The target was the DUF2796 domain-containing protein from Glaciecola.

Target sequence: MSKKIIKRLTGALMVTVIVFHASILNAGPHVHGEAELTIAMENTSLQIQLLAPAADIVGFEHQAKTPQELKSMAGAKKALSQVAQLFVITGARCELSEVTIDMKDLVDAKRDTHAHHHDHLLNNITANYEYKCYSLDELSTIEVNAFDLFPALLRINSMWITERSQGSQVLSKTTRQIRID

Starting nanobody, numbered sequentially along the chain like the target: DVQLVESGGGLVHPGGSLRLSCAASGRTSFKYSMGWFRQAPGKDREFVAAISRTGSKTYYADSVQGRFTISRDNDKNSVYLQMNSLKPEDTAVYYCAAGIFFLLLRLAGAYQYWGRGTQVTVSS

All structures and outcomes here were computed, with each edit's effect inferred from a predicted interface rather than measured.

The first variant combined K31->R in CDR1 with F101->L in CDR3. Binder K31 had no steady contact, while F101 lay against target F20, T38, I39, A40 and I161. The predicted interaction with the target was strengthened. The binder shifted, leaving R31 still without a steady partner and L101 only brushing target T38, A40 and Q47. A smaller side chain may have let CDR3 settle differently, but the contacts did not explain the gain. Both edits were kept.

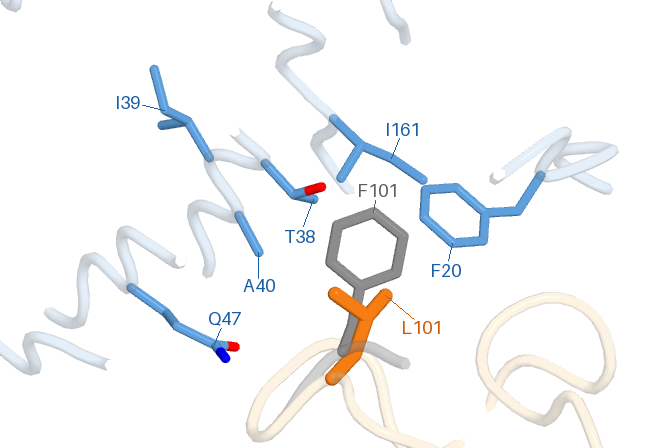
F101->L near target T38, A40 and I161, with the old side chain gray, the new one orange and target residues blue. Only one of the repeated predictions is pictured each time, with dashes for its possible hydrogen bonds; the text counts only contacts that most of the models share.

Next came L104->N in CDR3. Binder L104 made a backbone hydrogen bond to target E42 and rested against E42, I161, T162 and E163. Next to the best design so far, this variant was predicted to bind far worse. It could not be placed on the target with confidence. Asparagine is close to leucine in size but polar, so it probably suited the nonpolar surface of I161 poorly. L104 stayed.

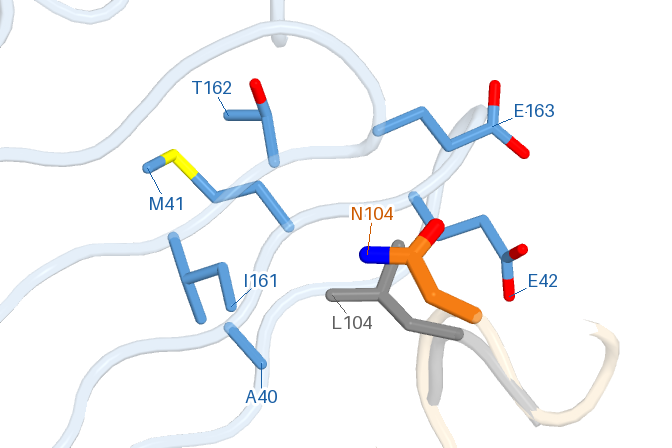
L104->N laid onto the earlier pose, near target E42, I161, T162 and E163.

F30->D and I100->A were tried together. Binder F30 grazed target Q49, D102 and T126, and I100 sat against Q49. Predicted affinity increased over the best design so far. In a shifted pose, binder D30 formed a salt bridge with target K104, the A100 backbone hydrogen-bonded to Q49, and binder R31 gained salt bridges to target D102 and D105. CDR1 now likely complemented this charged patch, while the small alanine may have let the backbone approach Q49. Both edits were carried forward, their shares unresolved.

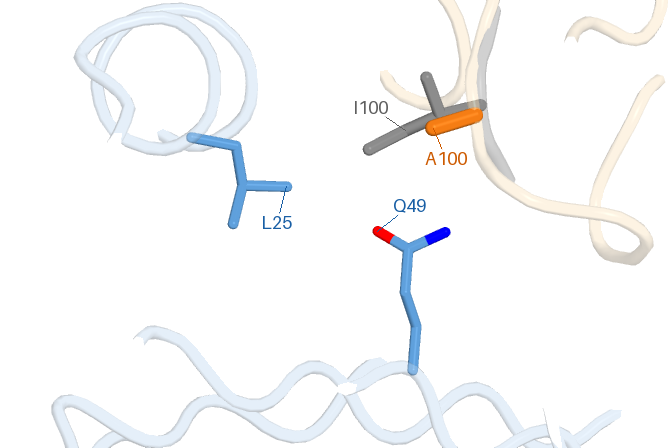
I100->A beside target L25 and Q49.

The next variant paired D30->Y with L104->W, replacing the binder's salt bridge partner for target K104 and its leucine against E42 and I161 to E163. The modelled complex was far less stable. No reliable pose emerged. Tyrosine lacks the negative charge, and tryptophan may have been too bulky for the leucine's site. Either could have contributed, and neither was kept.

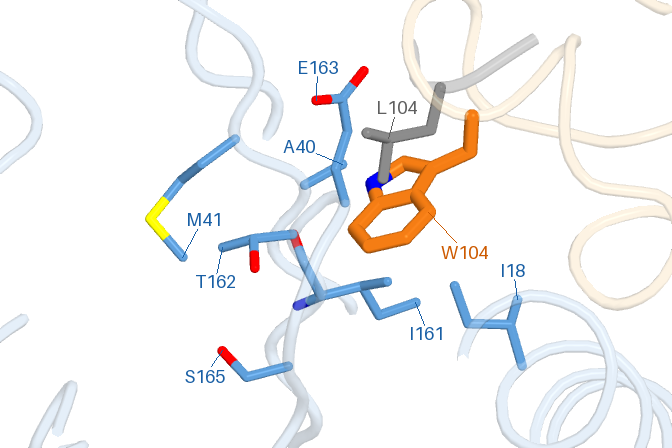
L104->W laid onto the earlier pose, near target I161, T162, E163 and S165.

L104->A trimmed the binder side chain lying against target E42, I161, T162 and E163. My read of the prediction was a probable large loss in affinity. The binder's placement became uncertain. Alanine could in principle make the same backbone hydrogen bond, so the leucine side chain itself seemed to matter, perhaps by burying nonpolar surface and holding that backbone in place. The edit was dropped.

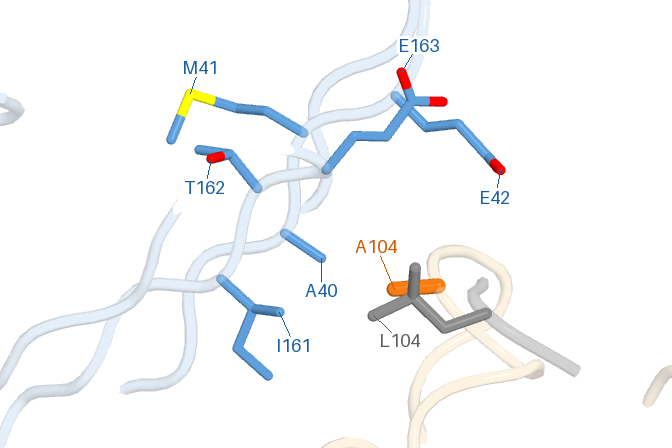
L104->A near target E42, I161, T162 and E163.

D30->F was combined with F102->L. Binder D30 paired with target K104, while F102 hydrogen-bonded through its backbone to Q47 and lay against Q47, N128 and E130. These edits were predicted to leave the binder less able to bind. The pose moved, F30 found no steady partner, and the A100 bond to target Q49 disappeared. L102 kept the backbone bond and touched Q47 and E130, but not N128. The lost polar contacts were a plausible cause, though the edits could not be separated. Neither was kept.

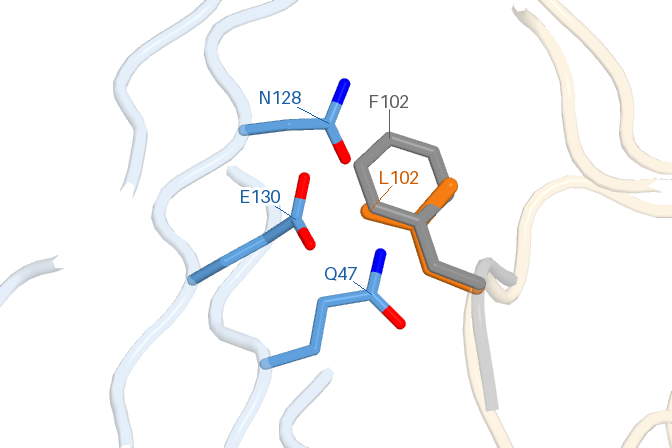
F102->L beside target Q47, N128 and E130.

L104->G removed the binder side chain that met target E42 and I161 to E163. The predicted interaction was greatly weakened. There was no dependable pose to inspect. Glycine offers no side chain to bury and makes a loop more flexible, both of which may have unsettled this part of CDR3. Leucine was retained.

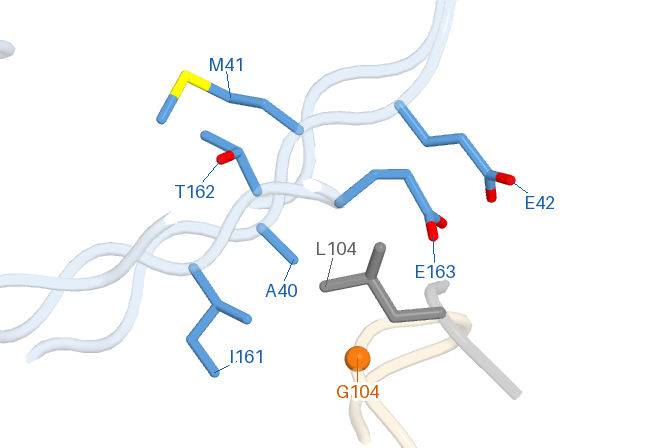
L104->G near target E42, I161, T162 and E163.

The following variant carried L101->K and L107->I in CDR3. Binder L101 rested on target T38, and L107 on E163. Next to the best design so far, it was predicted to bind far worse. Its position on the target was unresolved. Lysine may have put a charge on an uncharged stretch of strand, while isoleucine branches closer to the backbone than leucine and could have altered the loop. Neither was tested alone or kept.

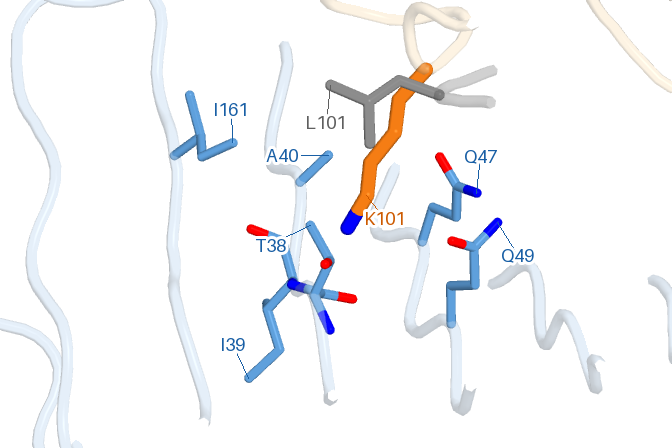
L101->K laid onto the earlier pose, near target T38, I39, A40 and Q47.

R31->K came with L103->G. Binder R31 formed salt bridges with target D102 and D105, and L103 lay across A40, M41, E42, S45, L46 and Q47. Predicted affinity decreased sharply from the best design so far. No trustworthy arrangement was found. Glycine presumably gave up the broad contact across those strands, while lysine kept the charge but lacked arginine's wide hydrogen-bonding group. The loss could not be assigned to either, and both were discarded.

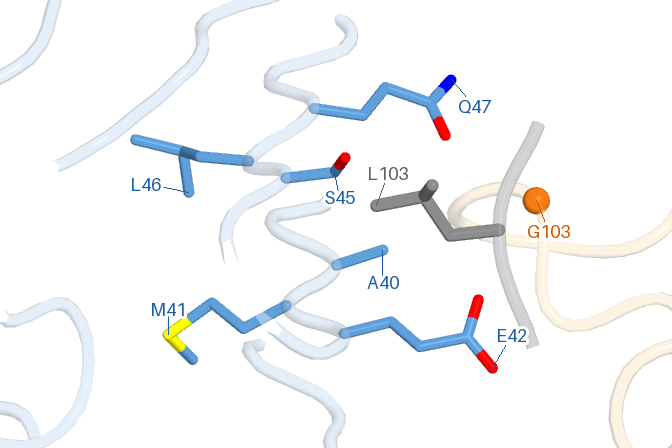
L103->G laid onto the earlier pose, near target A40, E42, L46 and Q47.

Y113->S changed a binder CDR3 residue that only skimmed target N26. The modelled complex was about equally stable. The pose shifted and S113 had no steady contact, suggesting that the ring had contributed little. The edit was not adopted.

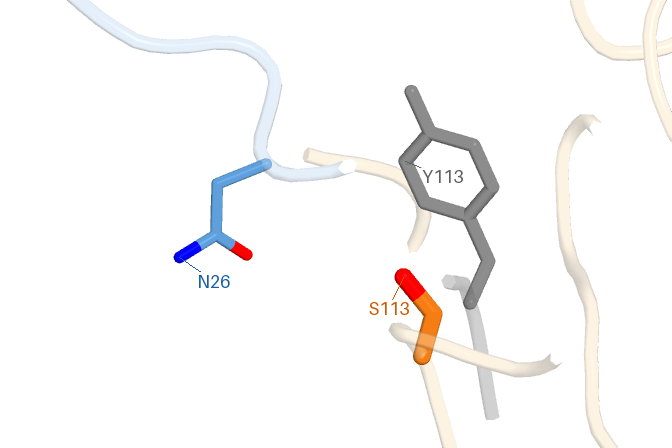
Y113->S beside target N26.

R27->Q was paired with Q112->R. Binder R27 in CDR1 formed a salt bridge with target D105, and Q112 in CDR3 lightly touched L25 and N26. I read the prediction as probably no real difference in affinity. Q27 had no steady partner, but R112 settled against target N26 and A27, and binder L101 gained contact with L25. The new packing may have offset the lost salt bridge, or both may have mattered little. The best design so far stood.

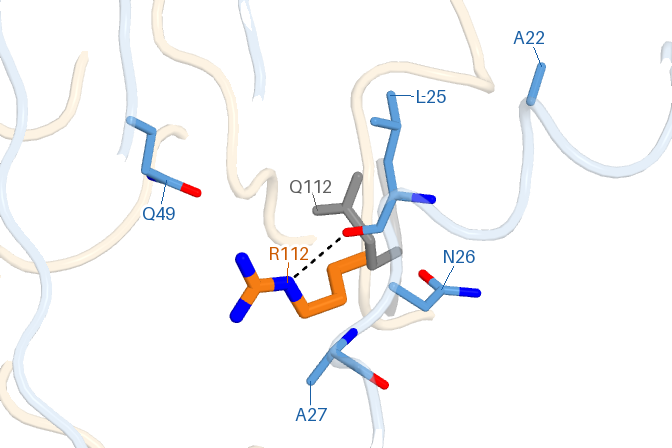
Q112->R near target L25, N26 and A27.

L104->H and Y111->F followed. Binder L104 sat against target E42 and I161 to E163, whereas Y111 had no steady contact. The pair was predicted to leave the binder far less able to bind. The complex had no well-defined pose. A flat, polar histidine ring was probably a poor substitute for leucine, consistent with the earlier edits there, although losing the tyrosine hydroxyl could also have mattered. Both were dropped.

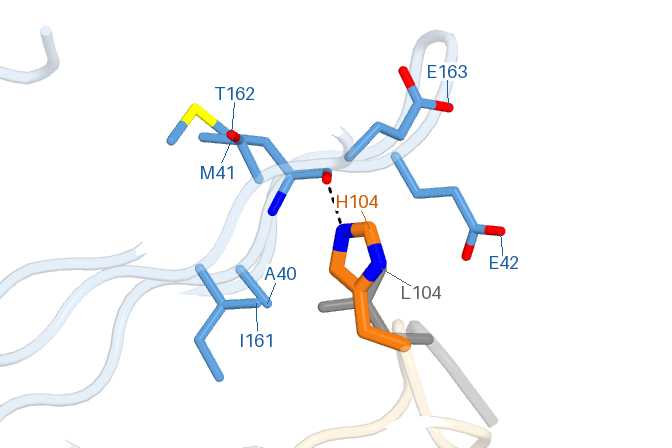
L104->H near target E42, I161, T162 and E163.

Y111->V was then tried alone, at that same CDR3 position without a steady target contact. The predicted interaction was greatly weakened. The binder could not be positioned reliably, which direct contacts did not explain. The tyrosine may have supported the shape of CDR3 from within the nanobody, and it was retained.

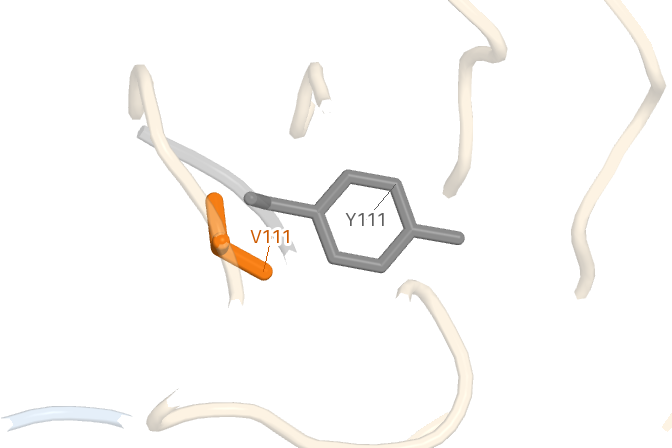
Y111->V laid onto the earlier pose, with no target residue close enough to be drawn.

The next edits were R27->V and Q112->M. Binder R27 paired with target D105, and Q112 grazed L25 and N26. Next to the best design so far, this variant was predicted to bind far worse. The binder moved, neither new residue held a steady contact, and A100 lost its backbone bond to target Q49. The R27 salt bridge had also vanished in the roughly neutral Q27 and R112 variant, so that loss alone seemed an incomplete explanation. Here no new packing appeared to compensate. Neither edit was kept.

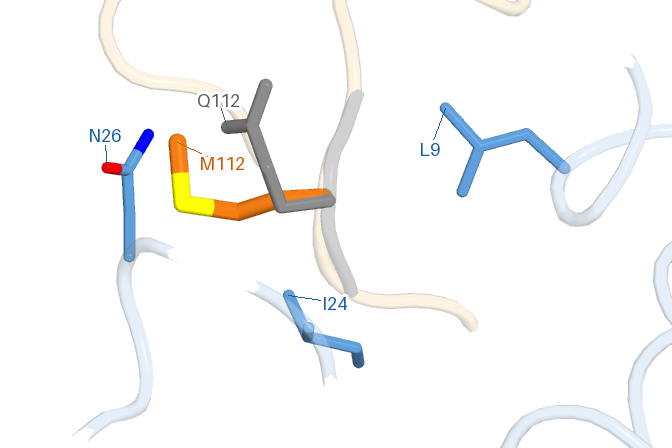
Q112->M with the old binder laid onto the new pose, near target L9, I24 and N26.

D30->Y returned alongside L104->N, again replacing the binder residues that met target K104 and the patch around E42 and I161. Predicted affinity fell steeply from the best design so far. No credible pose was obtained. Asparagine alone had done similar damage in an earlier design, so it may have sufficed here, leaving the tyrosine's effect unknown. Both were set aside.

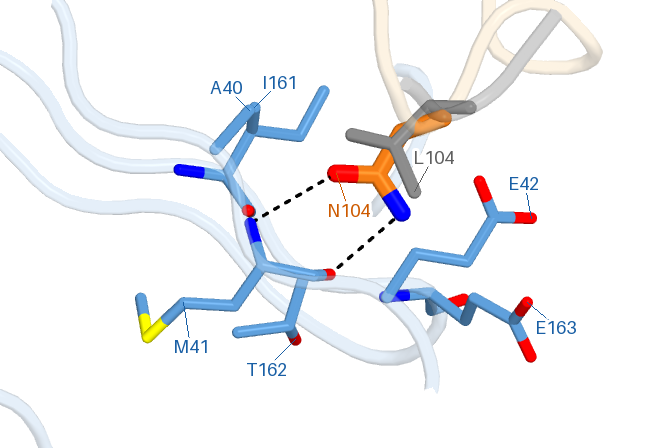
L104->N near target E42, I161, T162 and E163.

R31->K was next joined to L104->G. Binder R31 bridged to target D102 and D105, while L104 lay against E42 and I161 to E163. The modelled complex was far less stable. Its geometry was again uncertain. Glycine alone had already caused a large loss in this design, so the result said little about lysine. Neither edit was retained.

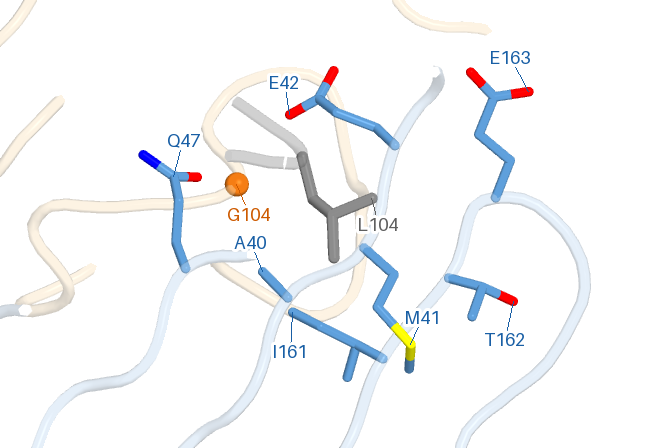
L104->G near target E42, Q47, I161 and E163.

F102->D replaced the binder ring lying against target Q47, N128 and E130, at a position whose backbone bonded to Q47. My read of the prediction was a probable gain in affinity. Binder D102 kept the backbone bond but gave up the packing. As the pose shifted, R53 in CDR2 gained a salt bridge to target E130, and binder L101 gained contacts with I39 and Q47. Aspartate was not an obvious match for a site near a glutamate, so the benefit was probably indirect, with removal of the ring perhaps letting R53 reach E130. The edit was kept.

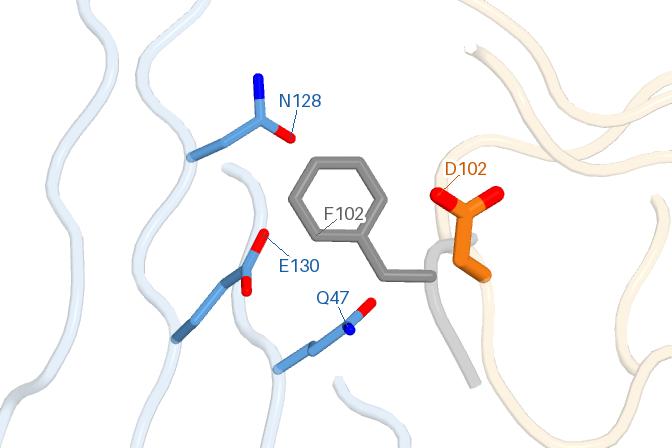
F102->D beside target Q47, N128 and E130.

L103->S changed the binder leucine spanning target A40, M41, E42, S45, L46 and Q47. It was predicted to leave the binder far less able to bind. In a shifted pose, S103 made backbone and side-chain hydrogen bonds to target Q47, but the broad packing was gone and binder L104 lost its backbone bond to E42. The new bonds apparently could not replace a nonpolar side chain that also helped position its neighbor. L103 stayed.

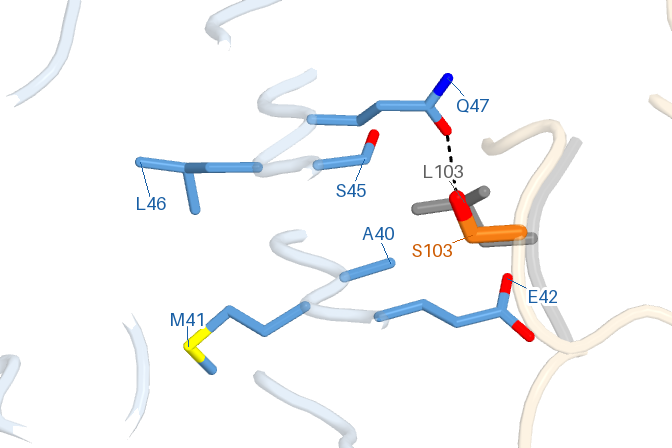
L103->S near target A40, E42, L46 and Q47.

The best design overall carried F30->D, K31->R, I100->A, F101->L and F102->D. It was predicted to bind far better than the start, with a moderately confident interface.

Final sequence: DVQLVESGGGLVHPGGSLRLSCAASGRTSDRYSMGWFRQAPGKDREFVAAISRTGSKTYYADSVQGRFTISRDNDKNSVYLQMNSLKPEDTAVYYCAAGALDLLLRLAGAYQYWGRGTQVTVSS

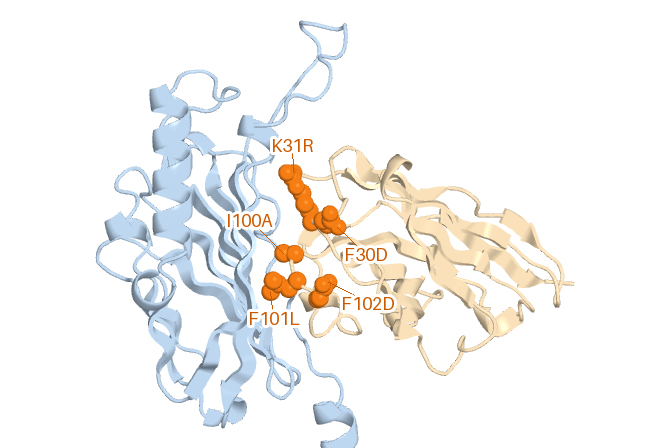
The whole final complex, with the target pale blue, the binder pale orange and side chains that differ from the start as orange spheres.

The predictions favored CDR3 lying along the target's strands, with leucines at binder positions 103 and 104. L103 covered target A40 to E42 and S45 to Q47, and L104 met E42 and I161 to E163. Beside them, the preferred design had a small residue at 100, leucine at 101 against target T38 to A40 and Q47, and aspartate rather than a ring at 102. Backbone hydrogen bonds from binder positions 100, 102 and 104 reached target Q49, Q47 and E42, respectively.

Around that core, the predictions favored arginines facing the target's acids: binder R27 toward D105 and D108, R31 toward D102 and D105, and R53 toward E130. Binder D30 was less certain, since it was never changed alone and its salt bridge to target K104 was not among the final contacts. The predictions argued most clearly against shrinking L103 or L104 or making them polar, and against replacing Y111 with valine despite its lack of steady target contact. Bulky rings at 104, lysine at 101 and nonpolar residues at 27 and 112 also fared badly, though only in paired edits.